# Pairing a nanobody with a strand of a Brucella autotransporter

How does a binder recognize an exposed β-strand? Backbone amides and carbonyls offer hydrogen bonds, but nearly every peptide carries the same groups. A binder must hold its own backbone in register with them while fitting its side chains around those of the strand.

The target here is an outer membrane autotransporter from an unclassified Brucella, possibly just one domain of it. The binder is a nanobody of 119 residues.

Target sequence: MTLGAGTATITTDGGKTAQFSNKLTGSGTLAVSGSGTLILSAANDYSGNTTIANGSTLQLGDGSTDGSLAGNVANAGTLTFHNQNGTTFAGEISGAGSLVQNGTGALTLSGDSQSFAGTTTVSGSSLLVSGKLGAR

Starting nanobody: EVQLQESGGGLVQAGGSLRLSCAASGRTISTYNMGWFRQAPGKEREFVAEIDTDGGMRYYADSVKGRFTISRDNAKNTVYLQMNSLKPEDTAVYYCAAKRPSSEEYDYWGQGTQVTVSS

Predicted complex (target, then binder):
């Protein structure tokens, strides 16, 4: 599915989890909203940013099929890495939300996320910060 | 004109698995979003899962996330619900339903199949 210029919004209601398994590509921005969870379980390569609204959850991977993003993430909600295999995220994470690594695959953050002012929780394999990561 | 028939229900112990099938007739389901709902005695019918026309987007109630998987085979005109790690609270009549992607309402419903999970 191609994200054209502008912002595509996916809203997941509270009490529900939506999972999108197809690849997102193109130049557009993705906005994640609603009080539920959106799972992306593909290697997404769209170049626009991803925004996660306060109260919203974006999860990369479903524990067996990996998910990833190429661009930056403005995280006011929850960004969860739940991948089976080791992955690297090279973009910038910003905002004051929650960052969670709970996948069995190790996560490497290689980008400059010094502006991130939220919390980080690691309960899966490991989190390696080869770039920078801010904290509250 | 879409007729839906569920099958695969039964009695299973907690922790067990069942696979429900929903066979459609009358028209192909390839242009419909397909869903599963359930109703336990004394409770309102609740949403369980939904799958879009090609299976790219799937939705789950949080109470079944990670345990249940919805799938479809448009060539066989059939939708499935794989139910793993079953709990006594999953006991209900399970209904298959179909709606157009642009609709808020499900237009077609099956008769239901009973799932009973014993402790």
């Amino acid at each position: 599915m191609t994200l054209g210029a502008g912002t595509a919004t996916i809203t997941t209601d509270g009490g529900k989890t939506a999972q999108f398994s197809n690849k997102l590509t193109g130049s557009g921005t993705l906005a994640v909203s609603g009080s539920g969870t959106l799972i992306l379980s593909a290697a997404n390569d769209y170049s626009g940013n991803t925004t996660i609204a306060n109260g919203s959850t974006l999860q990369l991977g479903d524990g067996s099929t990996d998910g990833s993003l190429a661009g930056n993430v403005a995280n006011a909600g929850t960004l969860t890495f739940h991948n089976q295999n080791g992955t690297t995220f090279a973009g910038e994470i910003s905002g004051a939300g929650s960052l969670v690594q709970n996948g069995t695959g190790a996560l490497t953050l290689s980008g400059d996320s010094q502006s991130f002012a939220g919390t980080t929780t690691v309960s899966g394999s490991s989190l390696l910060v080869s770039g920078k990561l801010g904290a509250r | 004109e879409v007729q839906l028939q569920e099958s695969g229900g039964g009695l299973v112990q907690a922790g067990g698995s069942l696979r429900l099938s929903c066979a459609a007739s009358g028209r192909t389901i390839s242009t419909y979003n397909m869903g599963w709902f359930r109703q336990a005695p004394g409770k309102e019918r609740e949403f369980v899962a939904e799958i879009d026309t090609d299976g790219g987007m799937r939705y789950y109630a949080d109470s079944v996330k990670g345990r249940f998987t919805i799938s479809r085979d448009n060539a066989k005109n059939t939708v499935y619900l794989q139910m793993n790690s079953l709990k006594p609270e999953d006991t209900a009549v399970y209904y298959c339903a179909a709606k157009r992607p642009s609709s808020e309402e499900y237009d077609y419903w099956g008769q239901g199949t009973q799932v009973t999970v014993s402790s």

All structures and outcomes below come from computation, and none has been measured in an experiment. Residues are numbered sequentially along each chain, without an antibody numbering scheme.

In the starting design, CDR2 and the adjoining framework run along target residues G15 to S21. Binder residues G56, R58, Y60 and D62 form backbone-to-backbone hydrogen bonds with target S21, Q19, T17 and G15, respectively, an order typical of antiparallel pairing. Around this ladder, binder M57 rests on target F20, Y59 on A18, F47 on K16 and K65 on T17. Binder D62 also lies against target G15 and K16 and hydrogen bonds to T17.

Each variant is made from the best design so far, called the parent, and is compared with it.

## 1. R58→M and Y59→Q

With R58→M and Y59→Q in CDR2, the variant is predicted to bind far more weakly. In the parent, R58 pairs with the backbone of target Q19, and Y59 covers target A18. The variant has no reliable pose, so its contacts cannot be read. A polar glutamine may be a poor partner for alanine's methyl group, but the two effects cannot be separated. Neither substitution is kept.

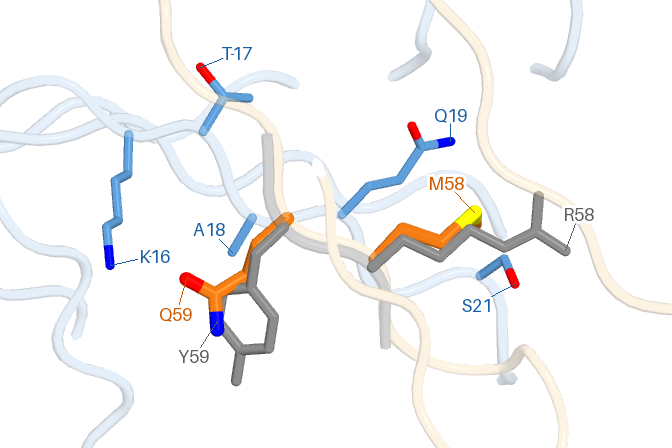
R58→M and Y59→Q near target T17, A18 and Q19, with old side chains in gray, new ones in orange and target residues in blue. The close-ups each come from a single predicted structure, whose polar contacts are dashed; the text follows the consensus of the predictions, so the two can differ.

## 2. M57→Y and R58→Y

Introducing two tyrosines, M57→Y and R58→Y, makes predicted binding much weaker. The parent's flexible M57 lies against the ring of target F20, next to the backbone bond from R58 to target Q19. Rigid, bulky rings might not fit this arrangement, though the modelled complex is too uncertain to show a cause. The starting design remains the parent.

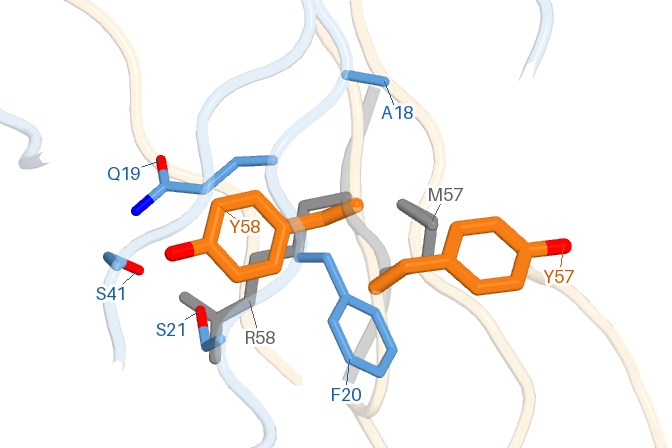
M57→Y and R58→Y, overlaid on the parent's pose beside target A18, Q19, F20 and S21.

## 3. T53→S and Y106→F

The variant combining T53→S in CDR2 with Y106→F in CDR3 ranks about the same as the parent. Neither position makes a consistent target contact before or after, which probably explains why removing a methyl and a hydroxyl matters little. The backbone bond between binder G56 and target S21 disappears without an evident net cost. The substitutions are not carried forward.

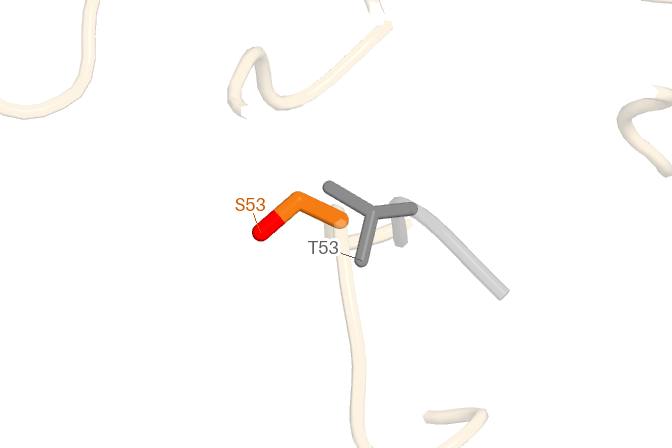
T53→S, with no target residue near enough to be drawn.

## 4. M57→Q

On its own, M57→Q is expected to reduce affinity sharply. Methionine contacts target F20 in the parent, whereas the glutamine variant cannot be placed with confidence. The two side chains are similar in length, but glutamine replaces a nonpolar thioether with an amide that is costly to remove from water. This suggests that F20 needs a hydrophobic partner. M57 stays.

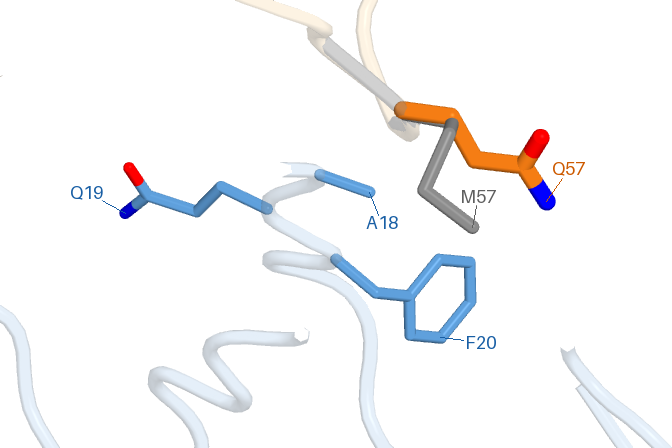
M57→Q, overlaid on the parent's pose beside target A18, Q19 and F20.

## 5. G56→I

Predicted affinity is far lower with G56→I. The parent's glycine bonds to the backbone of target S21, where the target strand gives way to a loop, and with isoleucine no dependable pose emerges. Glycine takes little room and allows backbone angles that β-branched residues resist, so either crowding or strain could be responsible. The substitution is dropped.

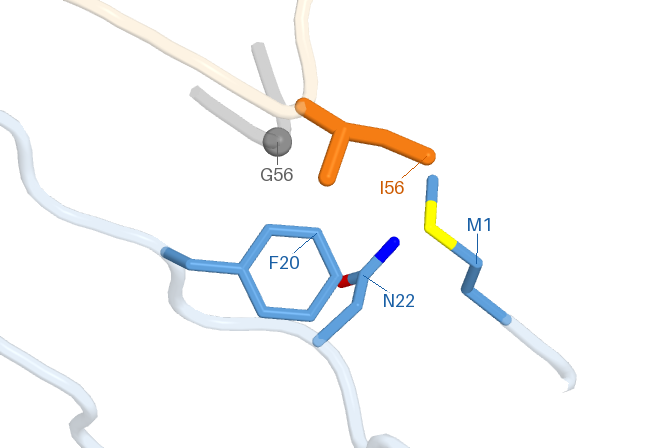
G56→I with target M1, F20 and N22.

## 6. G56→V and R58→D

Together, G56→V and R58→D rank far worse. Both positions belong to the parent's hydrogen-bond ladder, opposite target S21 and Q19, and the variant's placement is uncertain. Valine is β-branched like isoleucine and may cause the same difficulty. Aspartate is generally a poor strand former, however, and could contribute too. The parent is unchanged.

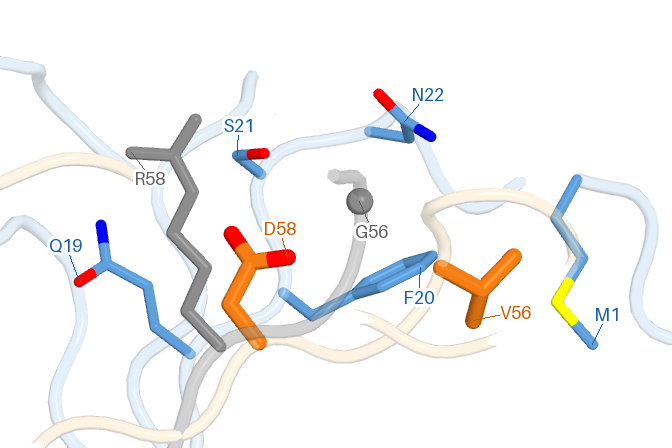
G56→V and R58→D near target Q19, F20, S21 and N22.

## 7. D54→T and R58→L

The variant carrying D54→T and R58→L is predicted to bind more tightly. Binder D54 only grazes target N22, and T54 has no persistent contact. L58 keeps the backbone bond that arginine makes with target Q19.

These contacts do not explain the gain. Both substitutions remove a charge and might help CDR2 adopt its pairing conformation, but neither can be credited alone. Both pass into the new parent.

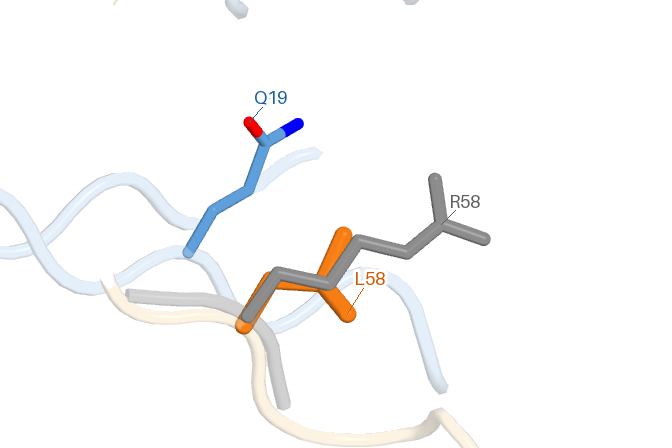
R58→L beside target Q19.

## 8. G56→S and L58→A

Predicted binding is weaker after G56→S and L58→A. Both positions keep their backbone pairing, with target S21 and Q19 respectively. S56 even adds contact with target F20 and N22 and a hydrogen bond from its backbone to S21.

A larger set of contacts therefore need not mean a better design. Serine may strain a position suited to glycine, or alanine may support the strand less well than leucine. The parent retains G56 and L58.

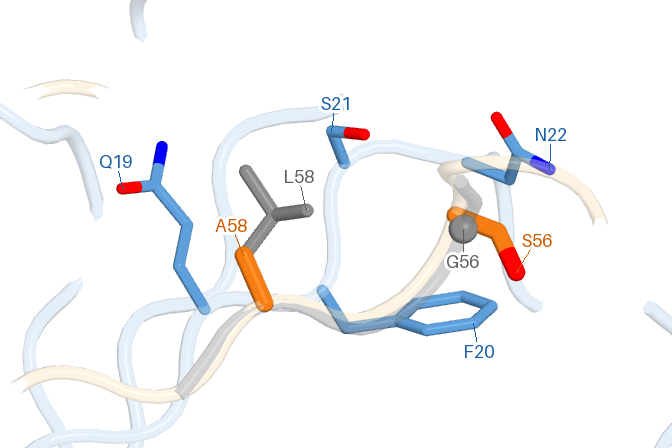
G56→S and L58→A alongside target Q19, F20, S21 and N22.

## 9. L58→F and Y59→S

The pair L58→F and Y59→S is expected to enhance affinity. F58 preserves the backbone bond to target Q19 and now also lies against that residue. S59 still touches target A18 despite being much smaller than tyrosine, and the backbone of binder G56 gains a hydrogen bond to target S21.

A flat ring offers glutamine a broad surface, and a smaller neighbour may let the strands settle together, although their shares of the gain are unknown. This variant becomes the parent.

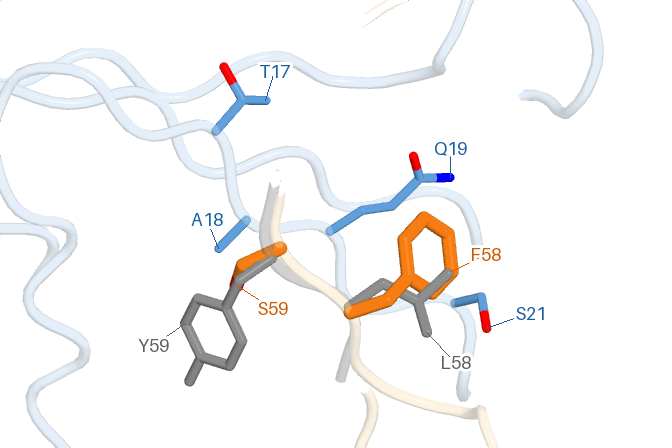
L58→F and Y59→S with target T17, A18, Q19 and S21.

## 10. T54→E and F58→H

With T54→E and F58→H, predicted affinity is much lower. T54 brushes target N22 in this parent, while E54 makes no stable contact. H58 retains both the backbone bond and the packing with target Q19, so the contacts say little about so large a loss. The more polar ring or the added negative charge could be at fault. Both substitutions are discarded.

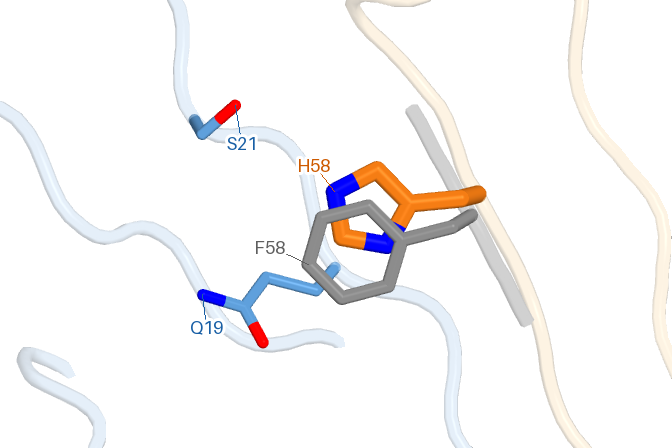
F58→H near target Q19 and S21.

## 11. S59→T

The single substitution S59→T makes predicted binding stronger. Serine contacts target A18, and threonine reaches target K16 as well. Threonine keeps the hydroxyl and adds a methyl group, which plausibly fills space near the alanine and the lysine's hydrocarbon stem. Its preference for β-strands may also help. T59 is carried forward.

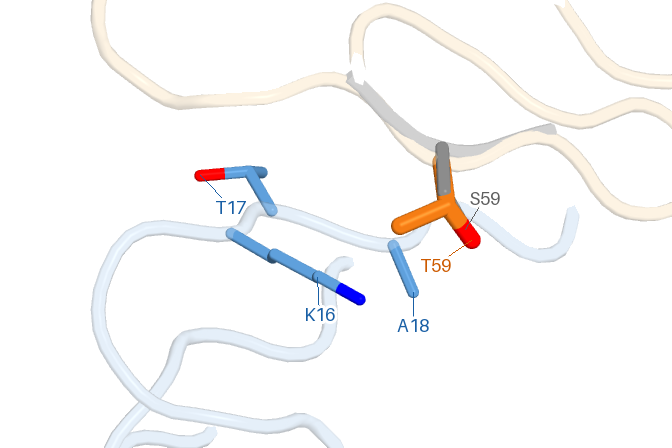
S59→T beside target K16, T17 and A18.

## 12. G56→I and F58→V

A variant with G56→I and F58→V is predicted to bind far more weakly. In the parent, G56 hydrogen bonds to target S21 and F58 both pairs with and leans on Q19, but the variant yields no trustworthy pose. Since G56→I alone is very damaging in variant 5, it may be enough to explain this result, leaving valine's effect unknown. Neither is adopted.

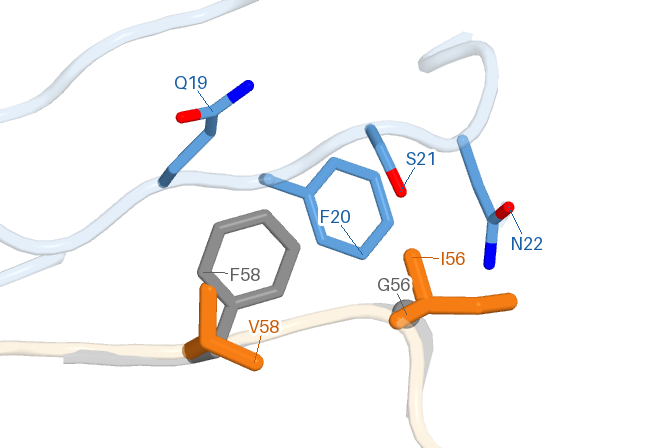
G56→I and F58→V, overlaid on the parent's pose near target Q19, F20, S21 and N22.

## 13. F58→N and T59→S

Combining F58→N with T59→S gives a variant that ranks far worse. It removes the ring that lies on target Q19 and the methyl associated with reaching target K16, and its pose is too doubtful to interpret. T59→S reverses the favorable step of variant 11, so some loss is expected, but this comparison alone cannot say what asparagine contributes. The parent stands.

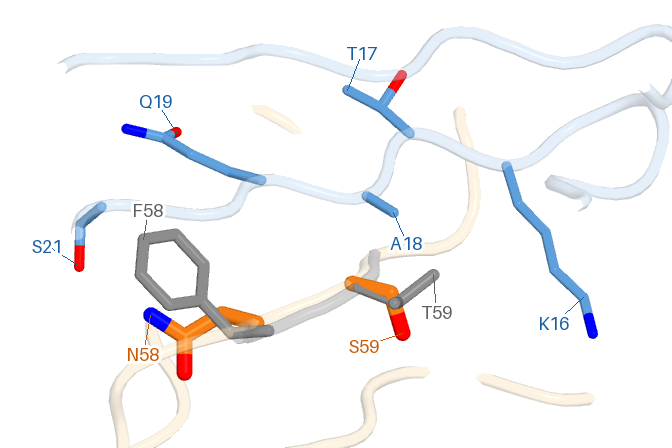
F58→N and T59→S, overlaid on the parent's pose near target K16, A18 and Q19.

## 14. T59→I

T59→I is expected to reduce affinity greatly. Isoleucine touches target K16 and A18 just as threonine does, so the contact partners do not account for the difference. Both residues are β-branched, which shows that branching is not sufficient here. Isoleucine may be too bulky in this setting, or the hydroxyl may matter. T59 is retained.

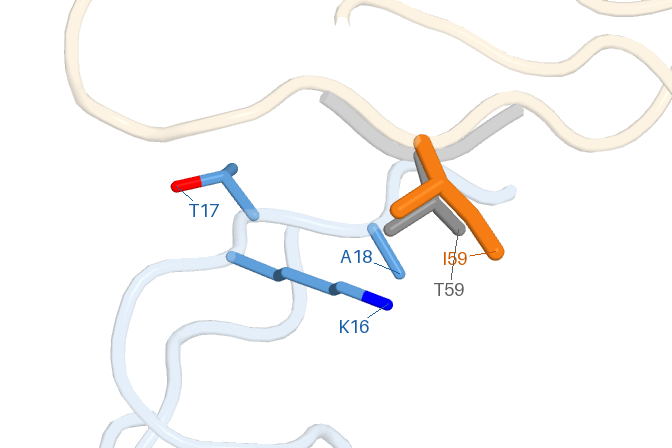
T59→I with target K16, T17 and A18.

## 15. F58→N

By itself, F58→N leaves predicted affinity about the same. N58 keeps the backbone bond to target Q19 but loses the packing against it. Binder G56 also loses its extra hydrogen bond to target S21, while binder M57 gains a contact with target I10 that may compensate.

The ring is thus dispensable in this parent. Variant 13 differs from this one only by T59→S, so threonine matters greatly, at least when position 58 is asparagine. The parent keeps F58.

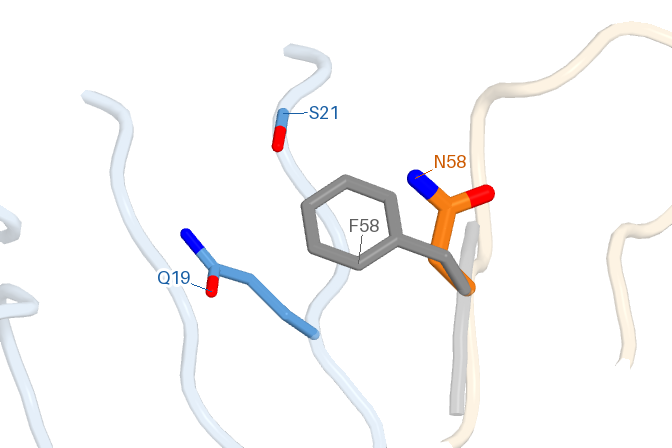
F58→N beside target Q19 and S21.

## The final design and what the target wants

The best design is variant 11, which carries D54→T, R58→F and Y59→T relative to the start. It ranks far better than the starting nanobody, and its interface is modelled with confidence.

Final nanobody: EVQLQESGGGLVQAGGSLRLSCAASGRTISTYNMGWFRQAPGKEREFVAEIDTTGGMFTYADSVKGRFTISRDNAKNTVYLQMNSLKPEDTAVYYCAAKRPSSEEYDYWGQGTQVTVSS

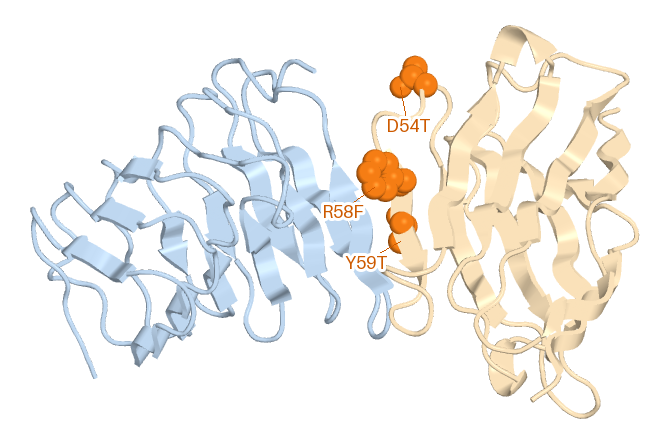
The whole final complex, with the target in pale blue, the binder in pale orange and side chains that differ from the start as orange spheres.

The predictions favor a binder that pairs its backbone with target S21, Q19, T17 and G15 through positions 56, 58, 60 and 62. Binder framework residues F47, Y60, D62 and K65 hold the stretch from target G15 to T17, although no variant tests their side chains.

Within CDR2, they favor glycine at 56, a flexible nonpolar methionine at 57 against target F20, and a small, hydroxyl-bearing threonine at 59 against target K16 and A18. Position 58 allows more variety, since phenylalanine and asparagine rank alike beside T59 and both preserve the backbone bond. Position 54 is peripheral, and its neutral threonine is never tested alone.

The clearest things to avoid are isoleucine at 56 or 59 and glutamine at 57, each of which sharply weakens predicted binding by itself. Valine or serine at 56 and tyrosine at 57 are also suspect, though they appear only in paired substitutions.